# Redesigning a minibinder for ribose-phosphate pyrophosphokinase 1

The target was ribose-phosphate pyrophosphokinase 1 (prs1) from *Archaeoglobus fulgidus*.

Target sequence: MVILVGGTNGLMALKVAKISGLPLCYSHVDRYPDGEKYFRFASNIDGEDVVIFNSMHPNPDEIIFETLLIAETAYSNGARSVTCVFPYFAYARSLDTVKGEALPIKTVVKVLKAAGVKKIITVDFHLQENVFGVEHVDLTGMEKLAEYCLEEFSDSFTVLAPDEKAAFWAEKFAAKANCDVVALRKIRIDAENVIIDDLRTGVEGDVVIVDDIVSTGGTVCQAARIAKRAGARRVFVACTHAILARDAMMRILESGIEDIVSTDTILSPVSHVSVADVIASALS

Starting binder: SPEDKIEELLQLIEKLIDRIEKLAEKIKGDPRELLKEIYELAEAIWRLFDELLKLGNPDIAEEVLQLAEAIMDLMEEIYRLLRQGSPEKLRDKIKRLAELIQTLADKLEQLS

Predicted starting complex, target first:
């Protein structure tokens, strides 16, 4: 088993190789003058089980195509198998569509299978089910995030899930932190709009809002306002995947959120919690 | 070409460091503007790591691994100091970051 370092979030591949003791293989990735992607293995991978790291952010379409190109090239050069680690897996927003709407996760899964990907490893996959039709291992960063929050944010807090779906991750976090969980309920206004219902009980002391993904920050800012109205002293955010549009950090800070932390599935100024050890353990 | 993108990223990082140093010289600099510039700097550095690793050079990959922990730890310290409202204390950390990036740039020339 060899770890390819030439994908996106190659720092994660390096960290995982160092922790696991697995050998590295190298590649050259470039573009032709017309913009077509170029790929070549720079290491001999004949007879090897190749592990590809490709976090699907910020350019998910390019990264998906790159993954397909690498997987096919690995098999053409004698690879025995291809495993893909997607620390962040894009296009996992929903399985529900309206008439005429694309379901991109179905397309992505189909092409990954066609490229011969045998196993997929993710961290806190948003859909919480196996949609891949191949072996899928979903890991969690929630225990590592909980440890960080206890050490760096507060030694005592309540966990707040911004909706019932987020409760899945919030419960994992809270089990490690040995604390209570409160879940907010979203009220659907129409097909495209939801709001978060007020808390039915008070909250005292510090609160950590927990979710898998923070993108624009709107949901966590709304949850923070609700927690403050319910009596919270300080409000923090912990998430696995901090997508954070440029203005999301400003919005979060202006909302009165004390601090935010994420894992390194997406690198950012707040990606202080590494999941490299969790991923390394899954490859052993 | 990856070499052209790497040069662009190094130039961008140098400009971001200079802007951040100037903002941090103010006694009461605007922490929101500093936060925005720190976010952009971090993105540029991590993009630089990815482009370097795409070159397929084991010696470059070793340099990235050796410096990445120090650079990441330093970015965390810078973020925390900014959150504490201590932009004056940022100056030494930003200077150290500039030195680490320059060390990486110098080693890249030696390996090319």
């Amino acid at each position: 088993m060899v770890i390819l370092v030439g994908g996106t979030n190659g720092l994660m591949a390096l960290k995982v190789a160092k922790i696991s003791g697995l050998p590295l293989c190298y590649s050259h990735v470039d573009r032709y003058p017309d913009g077509e992607k170029y790929f070549r293995f720079a290491s001999n991978i004949d007879g090897e089980d190749v592990v590809i790291f490709n976090s699907m952010h910020p350019n998910p379409d390019e990264i998906i195509f790159e993954t397909l190109l690498i997987a096919e090239t690995a098999y053409s050069n004698g690879a025995r198998s291809v495993t893909c680690v997607f620390p962040y897996f894009a296009y996992a927003r929903s399985l529900d569509t309206v008439k005429g709407e694309a379901l991109p996760i179905k397309t992505v899964v189909k092409v990954l299978k066609a490229a011969g990907v045998k196993k997929i490893i993710t961290v806190d996959f948003h859909l919480q089910e196996n949609v891949f039709g191949v072996e899928h291992v979903d890991l969690t960063g929630m225990e590592k995030l909980a440890e960080y929050c206890l050490e760096e944010f507060s030694d005592s807090f309540t966990v707040l899930a911004p909706d019932e779906k987020a409760a899945f991750w919030a419960e994992k976090f809270a089990a490690k932190a040995n604390c209570d969980v409160v879940a907010l309920r979203k009220i659907r206004i129409d097909a495209e709009n939801v709001i978060i219902d007020d808390l039915r009980t008070g909250v005292e002391g510090d609160v950590v809002i927990v979710d898998d993904i923070v993108s624009t920050g709107g949901t966590v800012c709304q949850a923070a306002r609700i927690a403050k109205r319910a009596g919270a002293r300080r409000v923090f955010v912990a998430c696995t995947h901090a997508i954070l549009a440029r203005d999301a950090m400003m919005r979060i800070l202006e909302s009165g959120i004390e601090d935010i932390v994420s894992t390194d599935t997406i690198l950012s100024p707040v990606s202080h919690v590494s999941v490299a050890d969790v991923i390394a353990s899954a490859l052993s | 070409s990856p070499e052209d993108k790497i040069e662009e990223l190094l130039q961008l990082i140098e400009k971001l460091i200079d802007r951040i140093e100037k903002l941090a010289e103010k006694i009461k600099g605007d922490p929101r503007e500093l936060l925005k510039e720190i976010y952009e700097l971090a993105e540029a550095i991590w993009r630089l790591f990815d482009e370097l690793l795409k070159l397929g050079n084991p010696d470059i990959a070793e340099e990235v691994l050796q410096l990445a922990e120090a650079i990441m730890d330093l970015m965390e310290e810078i973020y925390r100091l900014l959150r504490q409202g201590s932009p004056e204390k940022l100056r030494d950390k930003i200077k150290r970051l500039a030195e680490l990036i320059q060390t990486l740039a110098d080693k890249l020339e030696q390996l090319s």

All structures and binding effects described here were computed, and only experiments could confirm them.

## Variant 1: p.Lys36Met + p.Trp46Tyr + p.Met72Leu

In the starting binder, Lys36 had no lasting contact with the target, while Trp46, also on helix 2, rested against target Leu267 and Ser268. Met72 on helix 3 grazed target Leu11, Leu267 and Ser271.

Computed binding went up, and this variant became the incumbent, the design to beat. Met36 now lay against target Arg246, Tyr46 kept the tryptophan's partners, and Leu72 made only glancing contact. Removing a positive charge near an arginine may have helped, as may the smaller ring, but their effects could not be separated here.

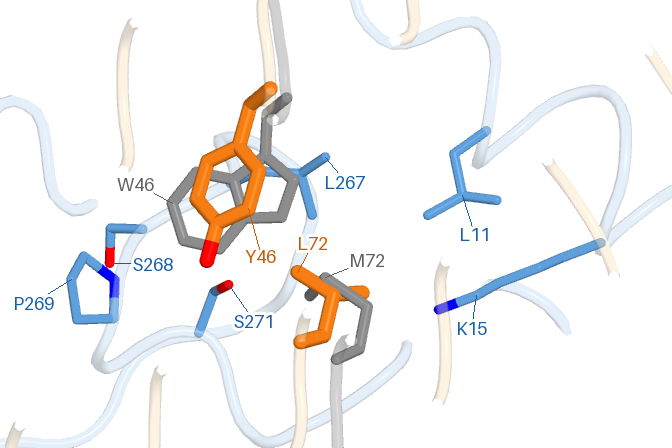
Binder p.Trp46Tyr and p.Met72Leu near target Leu11, Leu267 and Ser268, with old side chains gray, new ones orange and target residues blue. These views use one predicted model apiece and draw its polar contacts as dashes; the text follows the consensus of the predictions, so the two can differ.

## Variant 2: p.Arg32Tyr + p.Ala42Trp + p.Arg80Tyr

Binder Arg32 touched target Met250 and formed a salt bridge with target Glu254. Ala42 sat against target Pro269, and Arg80 hydrogen-bonded to target Tyr148.

The variant scored below the incumbent. Tyr32 kept the methionine contact but lost the salt bridge, Trp42 added target Ser268, and Tyr80 hydrogen-bonded to target Tyr148 and Asp259. The lost charge pair or the bulk of tryptophan in an alanine's place may have outweighed these additions.

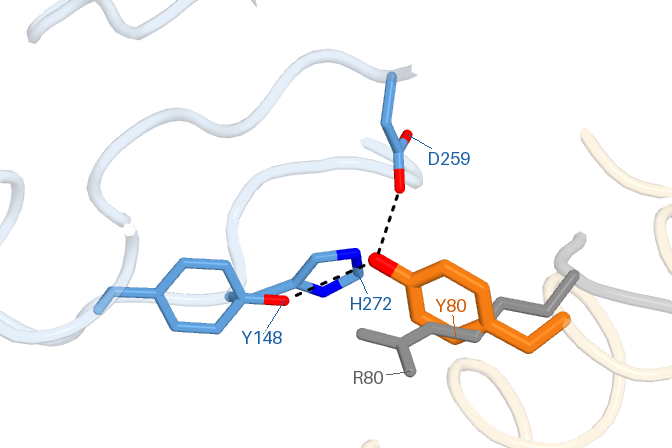
Binder p.Arg80Tyr with target Tyr148, Asp259 and His272.

## Variant 3: p.Tyr46Trp + p.Met75Leu + p.Leu82Ala

Binder Tyr46 lay against target Leu267 and Ser268. Neither Met75 nor Leu82, on the binder's helix 3, touched the target consistently.

The predicted effect was negative. Trp46 retained only target Leu267, and elsewhere binder Arg32 traded target Glu254 for Asp247 as its salt bridge partner. Perhaps the larger indole ring fitted this target loop less comfortably than tyrosine did.

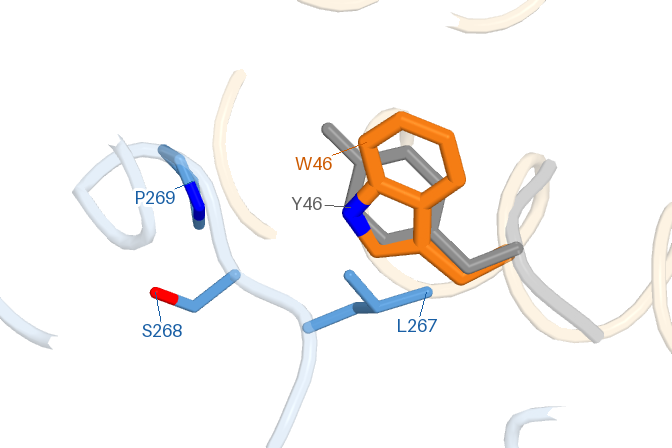
Binder p.Tyr46Trp beside target Leu267, Ser268 and Pro269.

## Variant 4: p.Met75Leu + p.Leu82Ala

The same helix 3 replacements, at positions without steady target contact, were next made with Tyr46 left in place.

Computed binding was essentially unchanged, so the incumbent stayed. Neither Leu75 nor Ala82 engaged the target. Because variants 3 and 4 differed only at position 46, the comparison pointed to tryptophan as the cause of the earlier drop.

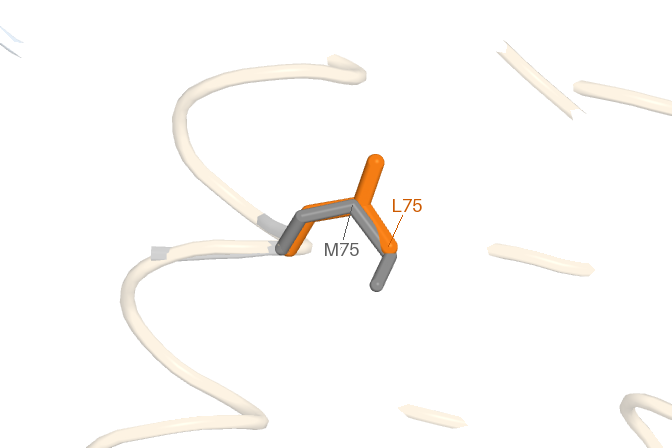
Binder p.Met75Leu, with no target residue close enough to draw.

## Variant 5: p.Leu35Phe + p.Met75Leu + p.Leu82Ala

That pair was joined by a replacement of binder Leu35, which leaned on target Met250.

The prediction came out about level with the incumbent, and nothing was carried forward. Phe35 spread across target Met249, Met250 and Leu253, but binder Tyr79 lost target Pro269 and Val270, and binder Arg83 lost target Leu253. The ring may have gained its contacts at its neighbors' expense.

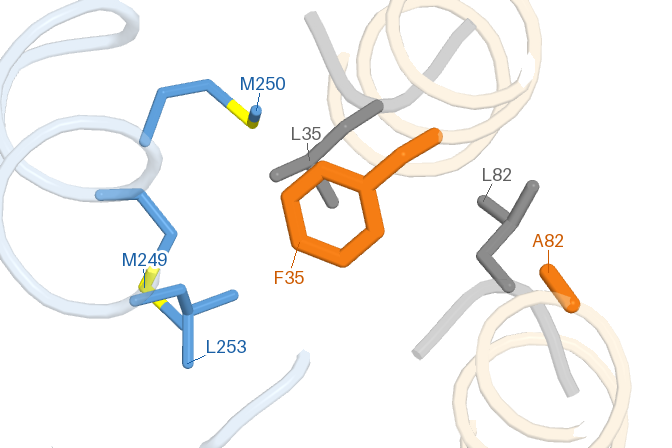
Binder p.Leu35Phe and p.Leu82Ala with target Met249, Met250 and Leu253.

## Variant 6: p.Met36Lys + p.Met75Leu + p.Arg80Gln + p.Leu82Ala

Binder Met36 rested on target Arg246, and Arg80 hydrogen-bonded to target Tyr148. Met75 and Leu82 had no regular target partners.

This combination came out slightly ahead in the prediction, and all four replacements entered the incumbent. Lys36 only brushed target Asp247 and Met250, Gln80 skimmed target Asp259, and Leu75 and Ala82 stayed out of contact. These sparser contacts did not explain the gain, though they suggested that the bond to Tyr148 was dispensable.

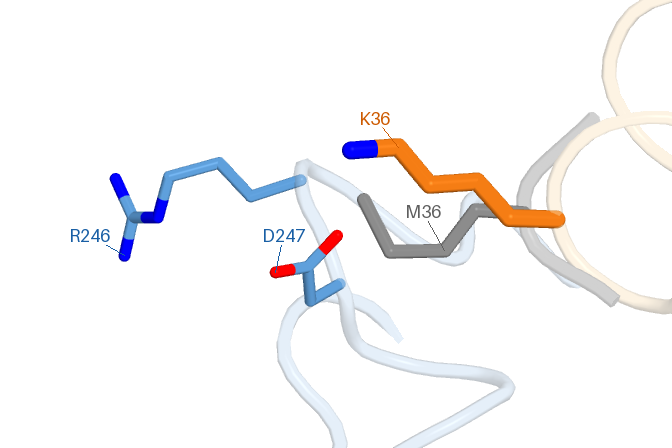
Binder p.Met36Lys near target Arg246 and Asp247.

## Variant 7: p.Tyr79Phe + p.Leu108Phe

Binder Tyr79 nestled against target Met249 and Pro269, whereas Leu108 on helix 4 had no persistent target contact.

The predicted effect was neutral, leaving the incumbent in place. Phe79 kept the tyrosine's partners and added target Leu253, while Phe108 stayed off the interface. The tyrosine hydroxyl appeared unnecessary in this largely nonpolar patch.

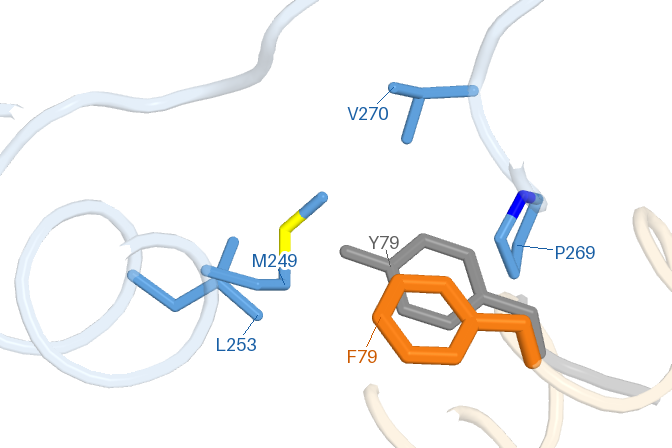
Binder p.Tyr79Phe among target Met249, Leu253, Pro269 and Val270.

## Variant 8: p.Leu53Met + p.Gln80Arg

Binder Leu53, near the end of helix 2, fitted against target Val5, Gly10 and Leu14. Gln80 only just reached target Asp259.

Together the replacements were predicted to destabilize the complex. Met53 lost target Gly10, while Arg80 restored the hydrogen bond to target Tyr148. Branched leucine may suit this spot better than the longer, more flexible methionine, although the arginine could also have been responsible.

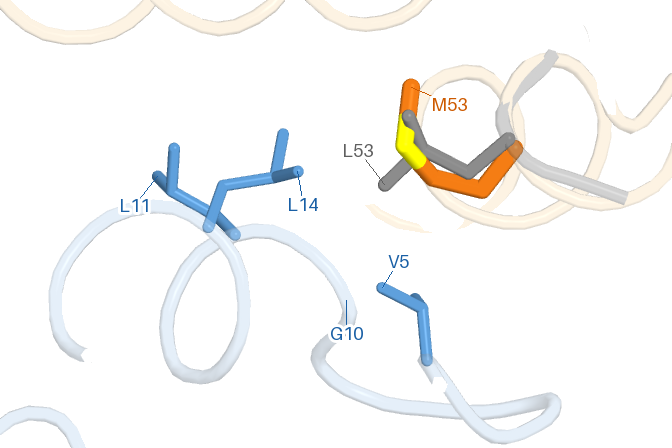
Binder p.Leu53Met with target Val5, Gly10, Leu11 and Leu14.

## Variant 9: p.Lys36Met + p.Leu72Met + p.Tyr79Phe

Binder Lys36 lightly touched target Asp247 and Met250, Leu72 grazed target Leu11, and Tyr79 sat on target Met249 and Pro269.

Computed binding went up slightly, making this the new incumbent. Met36 settled against target Asp247 and Met250, Met72 remained peripheral, and Phe79 contacted target Met249, Met250, Leu253 and Pro269. Fuller nonpolar packing around Met250 was a plausible reason, but no single replacement could take the credit.

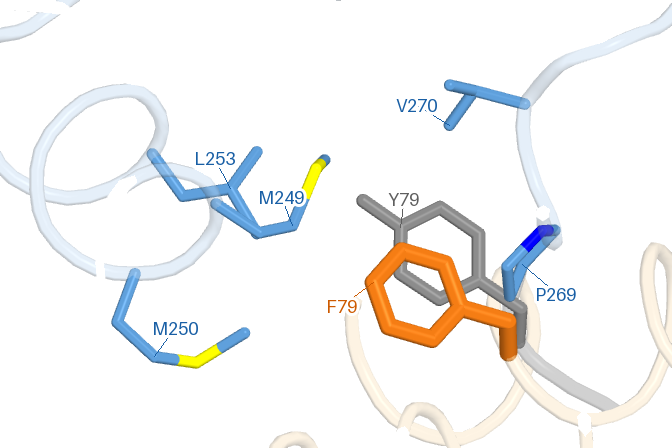
Binder p.Tyr79Phe with target Met249, Met250, Leu253 and Pro269.

## Variant 10: p.Met36Lys + p.Tyr39Phe + p.Met72Leu

Binder Met36 lay on target Asp247 and Met250, and Tyr39 on target Leu244, Met249, Ser268 and Pro269. Met72 brushed target Leu11, Leu267 and Ser271.

The variant scored on a par with the incumbent and was not kept. Phe39 preserved the tyrosine's contacts, while Lys36 and Leu72 touched the target only faintly. At position 39, the ring seemed to matter more than its hydroxyl.

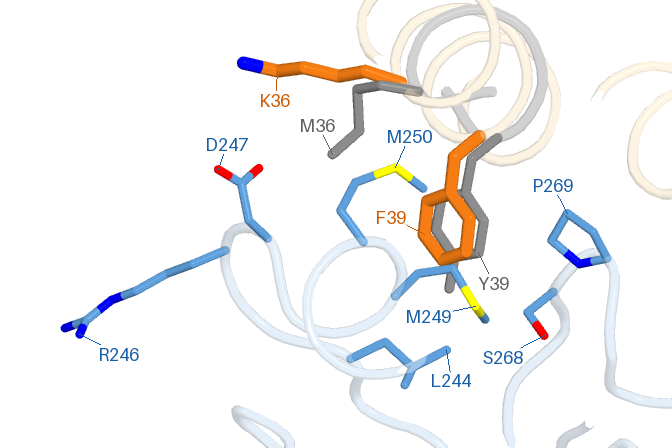
Binder p.Tyr39Phe and p.Met36Lys near target Leu244, Asp247, Met249 and Pro269.

## Variant 11: p.Met36Lys + p.Met72Leu

This time binder Tyr39 stayed. Only Met36, against target Asp247 and Met250, and Met72, loosely beside target Leu11, Leu267 and Ser271, were replaced.

Computed binding held steady, and the incumbent remained. Lys36 kept the methionine's partners and formed a salt bridge with target Asp247, and Leu72 rested on target Leu11. A surface salt bridge often barely repays the cost of shedding water, which may be why this one brought no evident benefit.

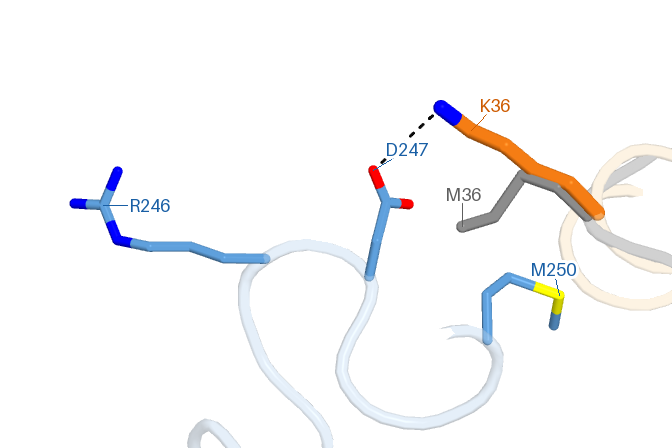
Binder p.Met36Lys with target Arg246, Asp247 and Met250.

## Variant 12: p.Leu53Val + p.Lys54Tyr + p.Arg83Phe

Binder Leu53 contacted target Val5, Gly10 and Leu14. Lys54 lay against target Gly6 and Val29, its backbone hydrogen-bonding to target His28 and Val29. Arg83 touched target Leu253, hydrogen-bonded to the backbone of target Glu258 and formed a salt bridge with target Asp259.

The variant came out far behind in the prediction. Val53 kept the leucine's partners. Tyr54 gained a hydrogen bond to target Glu66, but its backbone bonds disappeared, as did the one between binder Gly56 and target Ser27. Phe83 retained only target Leu253. Losing polar anchors in two separate regions probably caused the large drop, though each replacement's share was unknown.

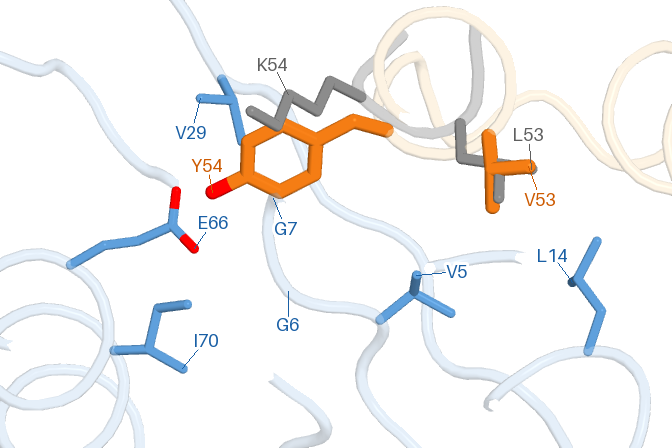
Binder p.Lys54Tyr and p.Leu53Val near target Val5, Leu14, Val29 and Glu66.

## Variant 13: p.Met72Leu

Binder Met72, with its slight contacts to target Leu11, Leu267 and Ser271, was replaced alone.

The prediction hardly moved, and methionine stayed. Leu72 skimmed target Leu11, Lys15 and Leu267. Probably neither side chain engaged the target closely enough for the choice to matter.

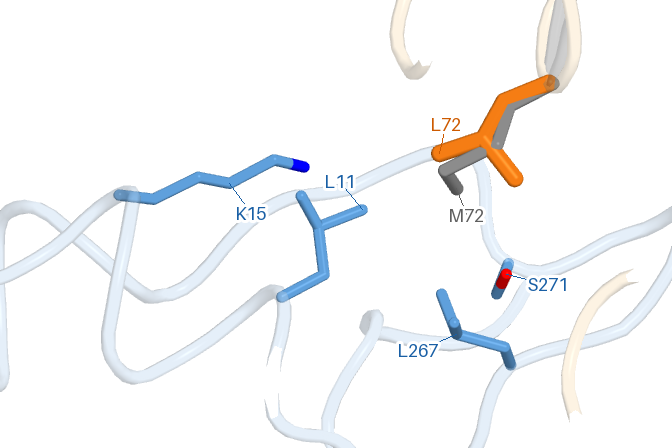
Binder p.Met72Leu with target Leu11, Lys15, Leu267 and Ser271.

## Variant 14: p.Met36Lys + p.Glu43Met + p.Met72Leu

Binder Glu43 on helix 2 had no stable target partner. Met36 rested on target Asp247 and Met250, and Met72 grazed target Leu11, Leu267 and Ser271.

The replacements were predicted neither to stabilize nor to destabilize the complex appreciably, and were not adopted. Lys36 and Leu72 made only light contact. Met43 reached target Ser268 while binder Tyr39 lost it, possibly an even trade.

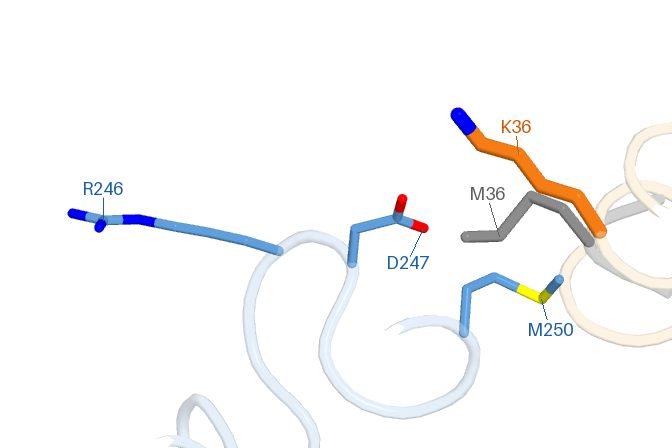
Binder p.Met36Lys beside target Arg246, Asp247 and Met250.

## The final design

Variant 9 was the best design overall. Relative to the start, it carried p.Lys36Met + p.Trp46Tyr + p.Met75Leu + p.Tyr79Phe + p.Arg80Gln + p.Leu82Ala, with position 72 back at methionine. It scored far above the starting binder, and its interface was predicted with confidence.

Final sequence: SPEDKIEELLQLIEKLIDRIEKLAEKIKGDPRELLMEIYELAEAIYRLFDELLKLGNPDIAEEVLQLAEAIMDLLEEIFQLARQGSPEKLRDKIKRLAELIQTLADKLEQLS

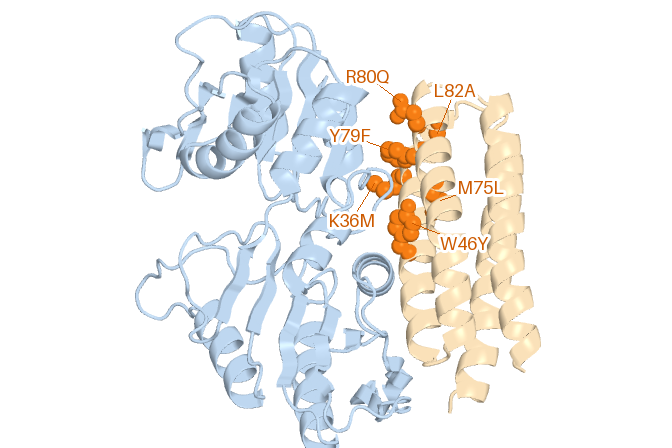
The final complex, with the target pale blue, the binder pale orange and side chains that differ from the start as orange spheres.

## What this target wants from a binder

The predictions favored aromatic side chains at binder positions 39, 46 and 79, set against the target's Leu267 to Pro269 loop and the nonpolar helix face bearing Met249, Met250 and Leu253. The clearest preference was tyrosine over tryptophan at 46. Either tyrosine or phenylalanine served at 39 and 79, with at most a slight edge for Phe79.

The favored models also kept binder Leu53 against target Val5, Gly10 and Leu14, along with several polar anchors. Binder Asp50 bonded to the backbone of target Asn9 and Gly10, the backbones of binder Lys54 and Gly56 paired with the target's Ser27 to Val29 strand, and binder Arg83 held target Glu258 and Asp259. Position 36 accepted methionine or lysine, and 72 methionine or leucine.

Besides Trp46, the predictions argued most strongly against combining Val53, Tyr54 and Phe83. They also disfavored aromatics introduced together at 32, 42 and 80, and Met53 paired with Arg80. Overall, they rewarded moderately sized rings on the nonpolar patch with the polar anchors intact, while extra bulk or new contacts alone did not reliably raise computed binding.